The binder covers a patch of strands and flanking loops on a PemK/MazF family toxin from a type II toxin-antitoxin system of a Gemmatimonadota bacterium. The surface combines a strongly acidic loop, small hydrophobic side chains and a glycine-rich stretch with accessible backbone.

The target sequence: MRQFDDDRGDPWVASVAEEDGGDYKGRFYLVLEGGGANRGHPAVALTDVRWNSLKTARRTLGTMSGVELRRRLRSALGRSRAP

The starting binder, a nanobody: QVQLVESGGGLVQAGDSLRLSCAASGRTSSILYIAWFRQAPGKEREFVAAISWRLGITYYADSVRGRFTISKDNAKNTVNLRMNSLKSEDTAIYYCAALVYNDGPISFDESNFDYWGQGTQVTVSS

A model of the two together, with the target as the first chain:
Amino acid sequence: MRQFDDDRGDPWVASVAEEDGGDYKGRFYLVLEGGGANRGHPAVALTDVRWNSLKTARRTLGTMSGVELRRRLRSALGRSRAP
Amino acid sequence: QVQLVESGGGLVQAGDSLRLSCAASGRTSSILYIAWFRQAPGKEREFVAAISWRLGITYYADSVRGRFTISKDNAKNTVNLRMNSLKSEDTAIYYCAALVYNDGPISFDESNFDYWGQGTQVTVSS
């Protein structure tokens, strides 16, 4: 798991989930879940960020910056280029 | 590839408490949410509460907020629904359901839940 704040200062947690179905490469993907003021929002699946194993996913997630995580969150939620 | 089994339903009086359990097995690593839904006779199935499988973040329908508590026992892969201050309006079949990612926006609409338990009856008499 990896905690970060969004652009509003609200906390989010990044974690790794496994897709349902068969055993295939790239089935592990990034999930963002909000806490605090974001409790009305279900998880955001970032399936363009994938890994072949849980071990690699956890290692990579541990090194991602908060800036990178906020950028990905912003893109997934709004699909807009904020001013 | 997820199996869910509910337990704990029964007949109680208004004002009583009851605890439902949902045991999950199979590929539980794919679960994003466990939710409880309920269906009263002649009505559509409605959302009750949900819990994030990984983080334990909880969500409640307005009709149960403050009375019901959803929680997860990670050691047993079990999700519990503690129902306090029960009313006759809470009478329904309660279903446990699992949301896995399936290429769409994640929401607590029942159509997004791929796996369902058999249901457990809760009856609240006055």

Residues are numbered sequentially along each chain, not by an antibody scheme. All structures and outcomes here are computed predictions, and real binding may differ.

## Round 1: R27H

The binder's R27, in CDR1, reaches into the acidic loop. It lies against target E18, forms a salt bridge with it and hydrogen-bonds to the backbone of E19, G21 and G22, despite sitting near the target's own R27.

With histidine here, predicted affinity is much lower, and the variant cannot be placed reliably. Histidine is shorter and mostly neutral, so it probably cannot reproduce the arginine's network.

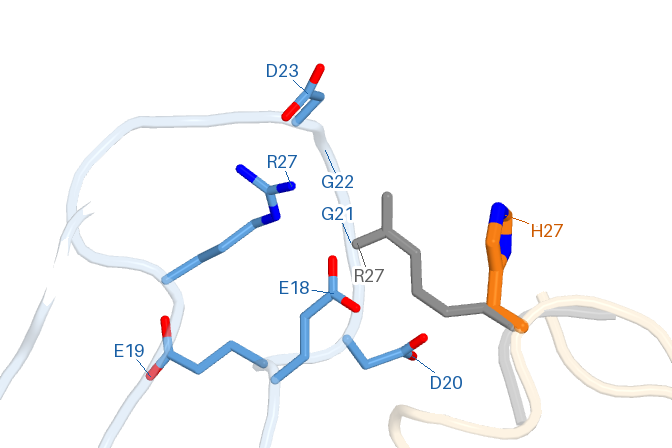
R27H overlaid on the earlier pose beside target E18 to D23, with the old side chain gray, the new one orange and target residues blue. Each close-up shows one of several predicted models, with close polar atoms joined by dashes; the text follows the consensus of the predictions, so the two can differ.

## Round 2: R27D+S52N

The same arginine changes along with the binder's S52, in CDR2, which hydrogen-bonds to target E33.

Predicted affinity falls sharply, and no dependable pose emerges. Aspartate would bring negative charge to an already acidic loop, a plausible cause, though the larger asparagine may also fit poorly beside E33.

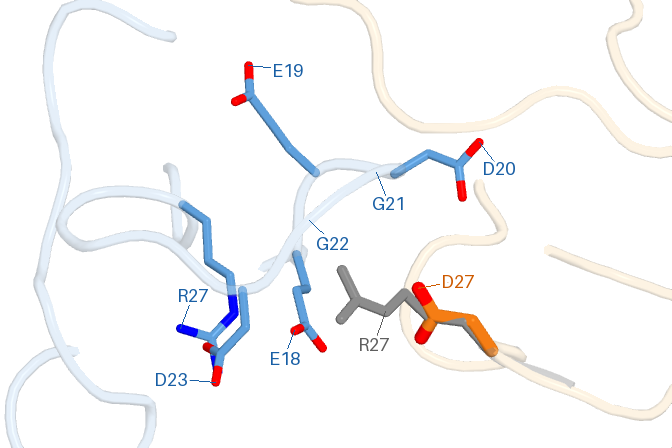
R27D laid onto the earlier pose, near target E18 to D23.

## Round 3: R27K+V100I

Lysine replaces the arginine that pairs with target E18, while V100, a CDR3 residue resting against target D20, gains a carbon.

The pair gives far lower predicted affinity and an uncertain placement. Lysine keeps the charge but lacks the guanidinium group that can engage several backbone oxygens at once. That may be the problem, or isoleucine may crowd D20.

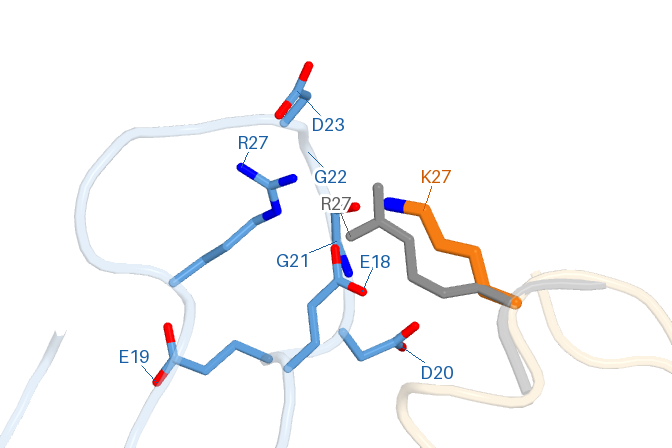
R27K superimposed on the earlier pose, with target E18 to D23.

## Round 4: Y33E+L55F

The binder's Y33, in CDR1, covers target P42 and A43 and hydrogen-bonds to the A43 backbone. Its L55, in CDR2, touches target M1, V13 and E33.

Affinity is predicted to be much lower, with no trustworthy complex to inspect. Glutamate gives up a ring suited to small nonpolar residues, and phenylalanine may be too bulky for the leucine's site; either could be responsible.

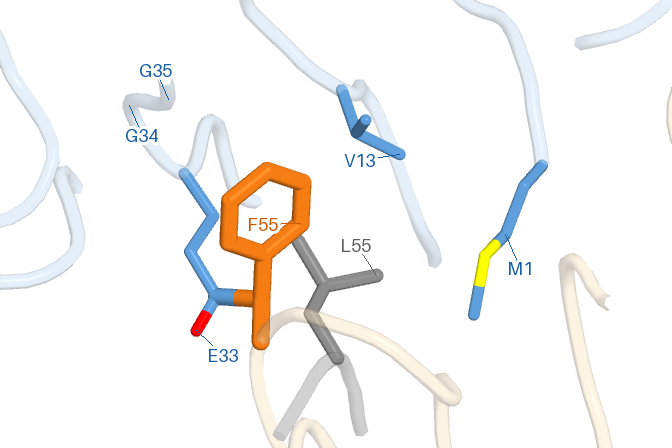
L55F beside target M1, V13 and E33.

## Round 5: S30H+Y101N

The binder's S30 sits against target D20, and Y101 of CDR3 lies across target Y29, A45 and T47.

A large drop in predicted affinity follows, and the pose is unresolved. Asparagine probably cannot cover the tyrosine's broad patch, while histidine may need more room than serine leaves.

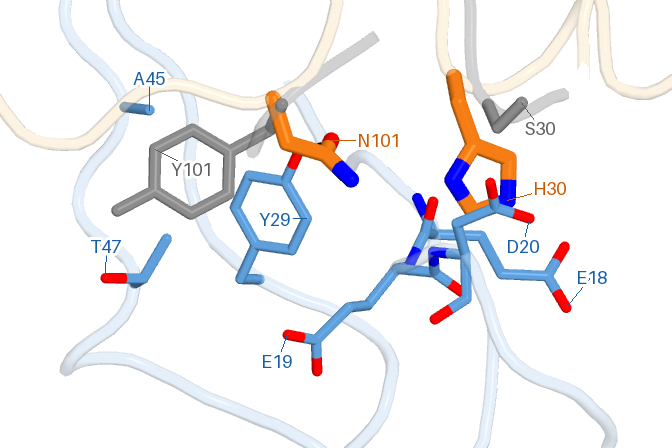
S30H+Y101N with target D20, Y29, A45 and T47.

## Round 6: R27K+S52G

Lysine again replaces the arginine at the acidic loop, now with removal of the serine hydroxyl that bonds to target E33.

Predicted affinity is again far lower, without a reliable pose. Both lysine variants suggest that charge alone is insufficient at binder position 27, although each carries a second substitution that could account for the loss.

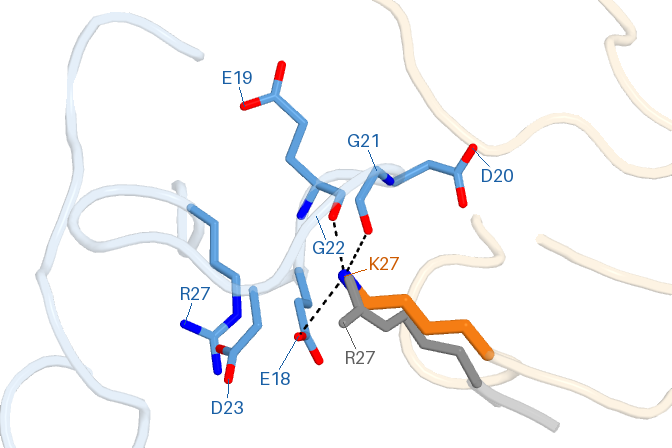
R27K beside target E18 to D23.

## Round 7: R27A+R54F

Two binder arginines change: R27 at the acidic loop, and R54 of CDR2, which runs along target V16 and A17 and hydrogen-bonds to the V16 backbone.

The variant has much lower predicted affinity and no well-defined position on the target. Neither new side chain can donate a hydrogen bond, and losing two positive charges likely suits this acidic surface poorly.

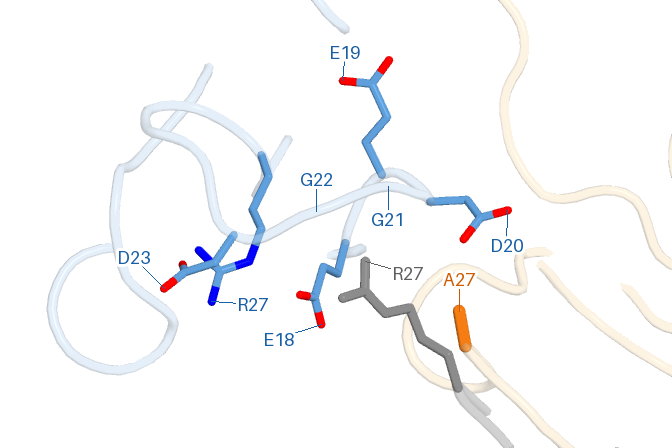
R27A facing target E18 to D23.

## Round 8: L55Y+I57N

Both substitutions are in CDR2. L55 contacts target M1, V13 and E33, whereas I57 only grazes target E33, G34 and R39.

Predicted affinity is lower, and the docking is uncertain. This is another aromatic at binder position 55 accompanying a loss, consistent with limited room, but asparagine's contribution cannot be separated out.

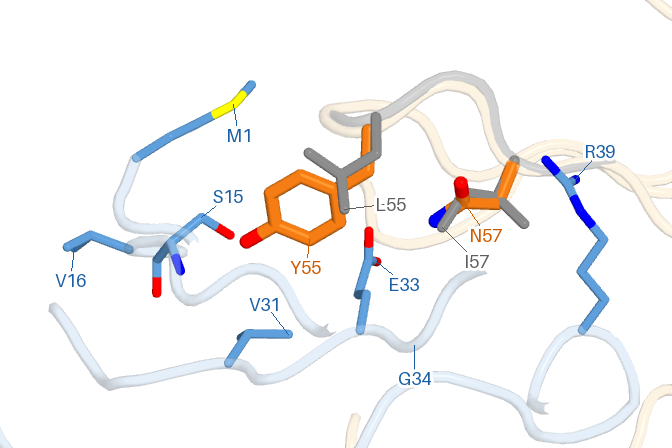
L55Y+I57N overlaid on the earlier pose, near target M1, V31, E33, G34 and R39.

## Round 9: F108Q+Y115N

In CDR3, F108 makes no persistent contact with the target, while Y115 leans on target D20 and hydrogen-bonds to it.

Together the substitutions leave predicted affinity far lower and the pose in doubt. Asparagine is probably too short to stand in for tyrosine at D20, and F108 may help support the fold of CDR3.

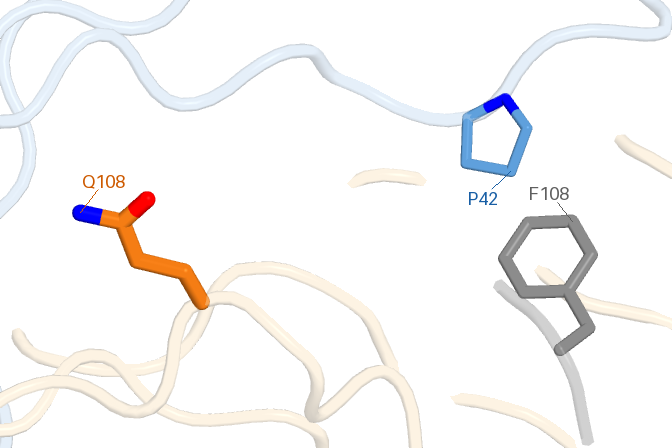
F108Q laid onto the earlier pose, with target P42.

## Round 10: I106Q

The binder's I106, also in CDR3, sits against target P42 and A43.

This single substitution makes predicted affinity much lower, and no convincing pose remains. Proline and alanine side chains offer an amide no hydrogen-bonding partner, so a hydrophobic residue likely fits better. The starting design is still the running best.

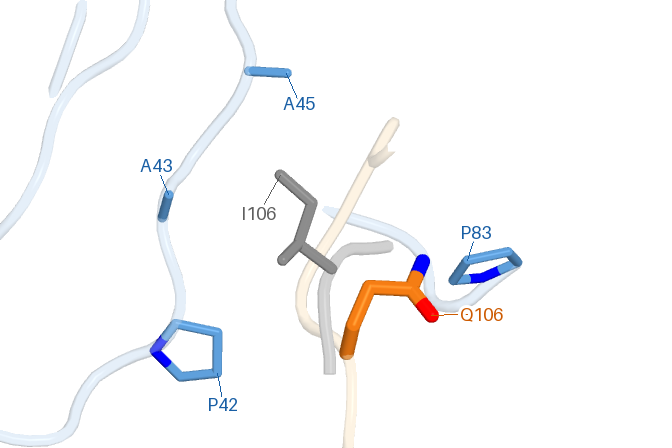
I106Q beside target P42, A43 and A45.

## Round 11: L32I+I57Y

Both old residues are only lightly engaged. L32, in CDR1, brushes target A17, Y29, V31 and E33, and I57 skims target E33, G34 and R39.

Predicted affinity is much higher, and the pair enters the running best. I32 now rests on target V31, and Y57 on G35 and R39. A flat ring can lie close to glycine backbone and along an arginine, so better surface coverage is a reasonable explanation, though neither substitution is tested alone.

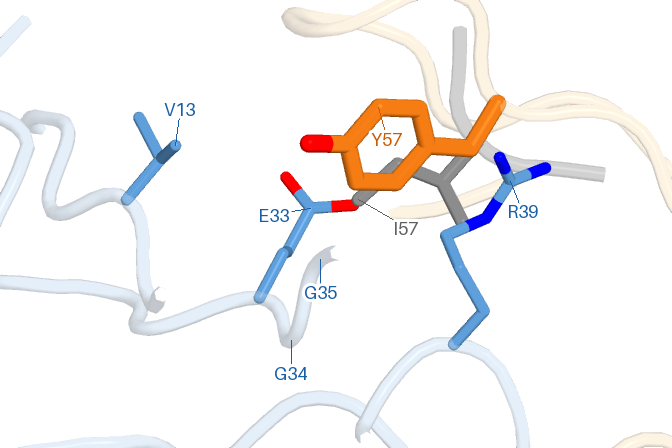
I57Y with target E33, G34, G35 and R39.

## Round 12: L55V

The binder's leucine against target M1, V13 and E33 is shortened to valine.

The result is higher predicted affinity, so V55 is carried forward. It keeps V13 and E33 but loses M1 in this model. Nearby, the binder's Y57 adds contacts with target E33 and G34, while its I32 comes away from V31. The smaller side chain may let CDR2 settle closer, which would also fit the losses in variants with aromatics here.

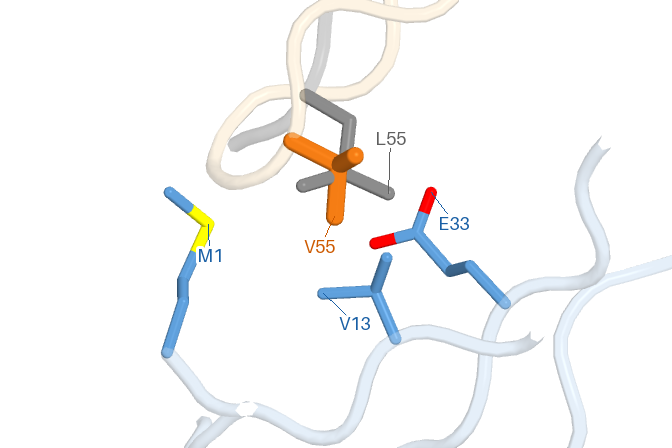
L55V among target M1, V13 and E33.

## Round 13: R27P+Y115Q

These binder residues both engage the acidic loop: R27 through target E18 and the nearby backbone, Y115 through D20.

Against the running best, predicted affinity is far lower, and the binder has no secure placement. Proline removes the arginine's charge and hydrogen bonds and may distort CDR1, while glutamine lacks the tyrosine's ring, so the loop is probably released at both points.

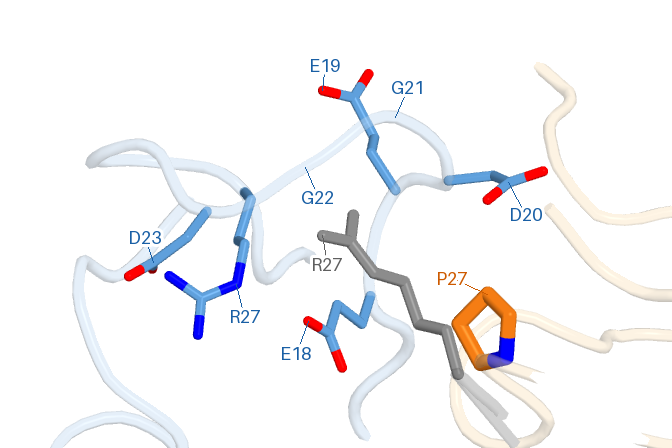
R27P superimposed on the earlier pose, by target E18 to D23.

## Round 14: Y59F

The binder's Y59, in CDR2, initially touched target R39 and G40 and hydrogen-bonded to the H41 backbone. In the running best it only grazes R39.

Removing its hydroxyl gives much lower predicted affinity. F59 lies against target G40, H41 and P42, but the pose shifts: the binder's R27 loses its hydrogen bond to the E19 backbone, Y57 leaves R39, and the T58 backbone loses its bond to R39. The new contacts seem to come at the expense of better ones.

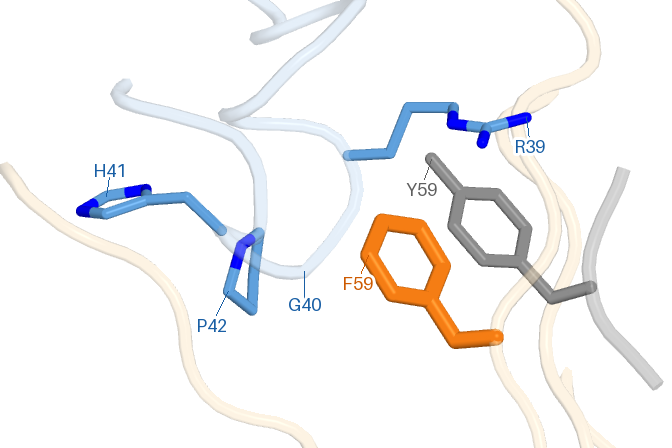
Y59F beside target R39, G40, H41 and P42.

## Round 15: Y59F+D103G

The same substitution at the tyrosine grazing target R39 is combined with one at D103, a CDR3 residue with no lasting target contact.

Predicted affinity is higher than for the running best, and both are kept. F59 just brushes target R39 and G40, G103 makes no steady contact, and the binder's T58 again loses its bond to R39. Comparison with round 14 shows that D103G makes the difference when F59 is present, but the contacts do not explain why. Added loop flexibility or less negative charge near an acidic target might contribute.

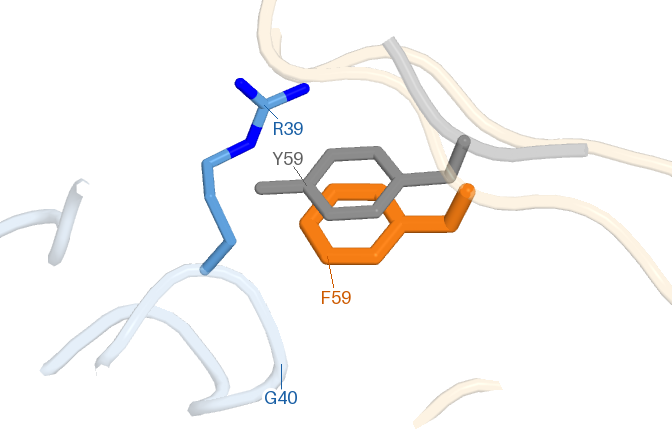
Y59F with target R39 and G40.

## Round 16: Y33L+S52V

The binder's Y33 touches target A43 and hydrogen-bonds to its backbone, and S52 bonds to target E33.

Predicted affinity drops steeply, leaving no reliable pose, and the running best stands. Both replacements lack a hydroxyl, so the lost hydrogen bonds are a likely cause, in unknown proportion.

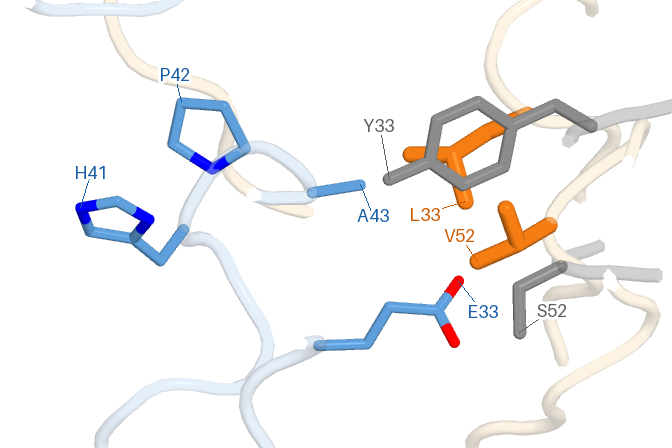
Y33L+S52V with target E33, P42 and A43.

## What the target asks of a binder

The best design overall comes from round 15 and carries L32I+L55V+I57Y+Y59F+D103G. Its modelled interface is confident, and its predicted affinity is much higher than at the start.

Its sequence: QVQLVESGGGLVQAGDSLRLSCAASGRTSSIIYIAWFRQAPGKEREFVAAISWRVGYTFYADSVRGRFTISKDNAKNTVNLRMNSLKSEDTAIYYCAALVYNGGPISFDESNFDYWGQGTQVTVSS

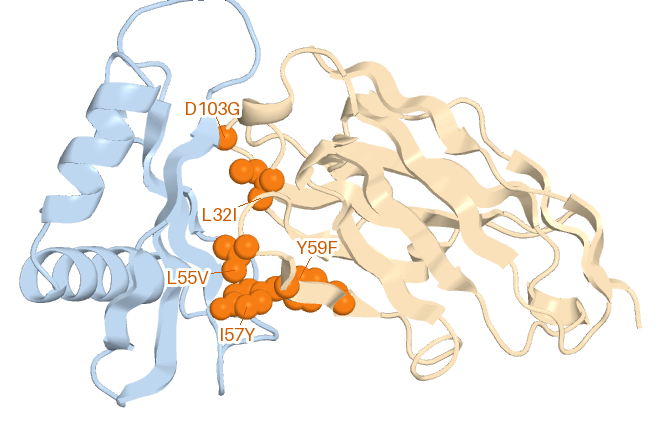
The whole final complex, with the target pale blue, the binder pale orange and side chains that differ from the start as orange spheres.

At the acidic loop, the predictions favor arginine at binder position 27, which in the final model forms salt bridges with target E18 and D23 and bonds to the loop's backbone. The binder's S29 also bonds to E18, while S30, V100 and Y115 surround D20.

Across the strands and neighboring loops, they favor a compact hydrophobic residue at binder position 55 against target V13, tyrosine at 57 over target E33 to G35 and R39, and hydrophobic I106 against target A43. They also support keeping the binder's Y33, S52 and R54 for their hydrogen bonds, and Y101 over target Y29, A45 and T47, although these were only changed in pairs. I32 is supported only alongside Y57, and F59 only alongside G103.

The predictions argue against replacing the binder's R27, putting a polar residue at 106 and, less certainly, placing aromatics at 55 or stripping established hydrogen-bond donors. Gains come from trimming position 55 and changing lightly engaged or noncontacting residues while the polar anchors stay in place.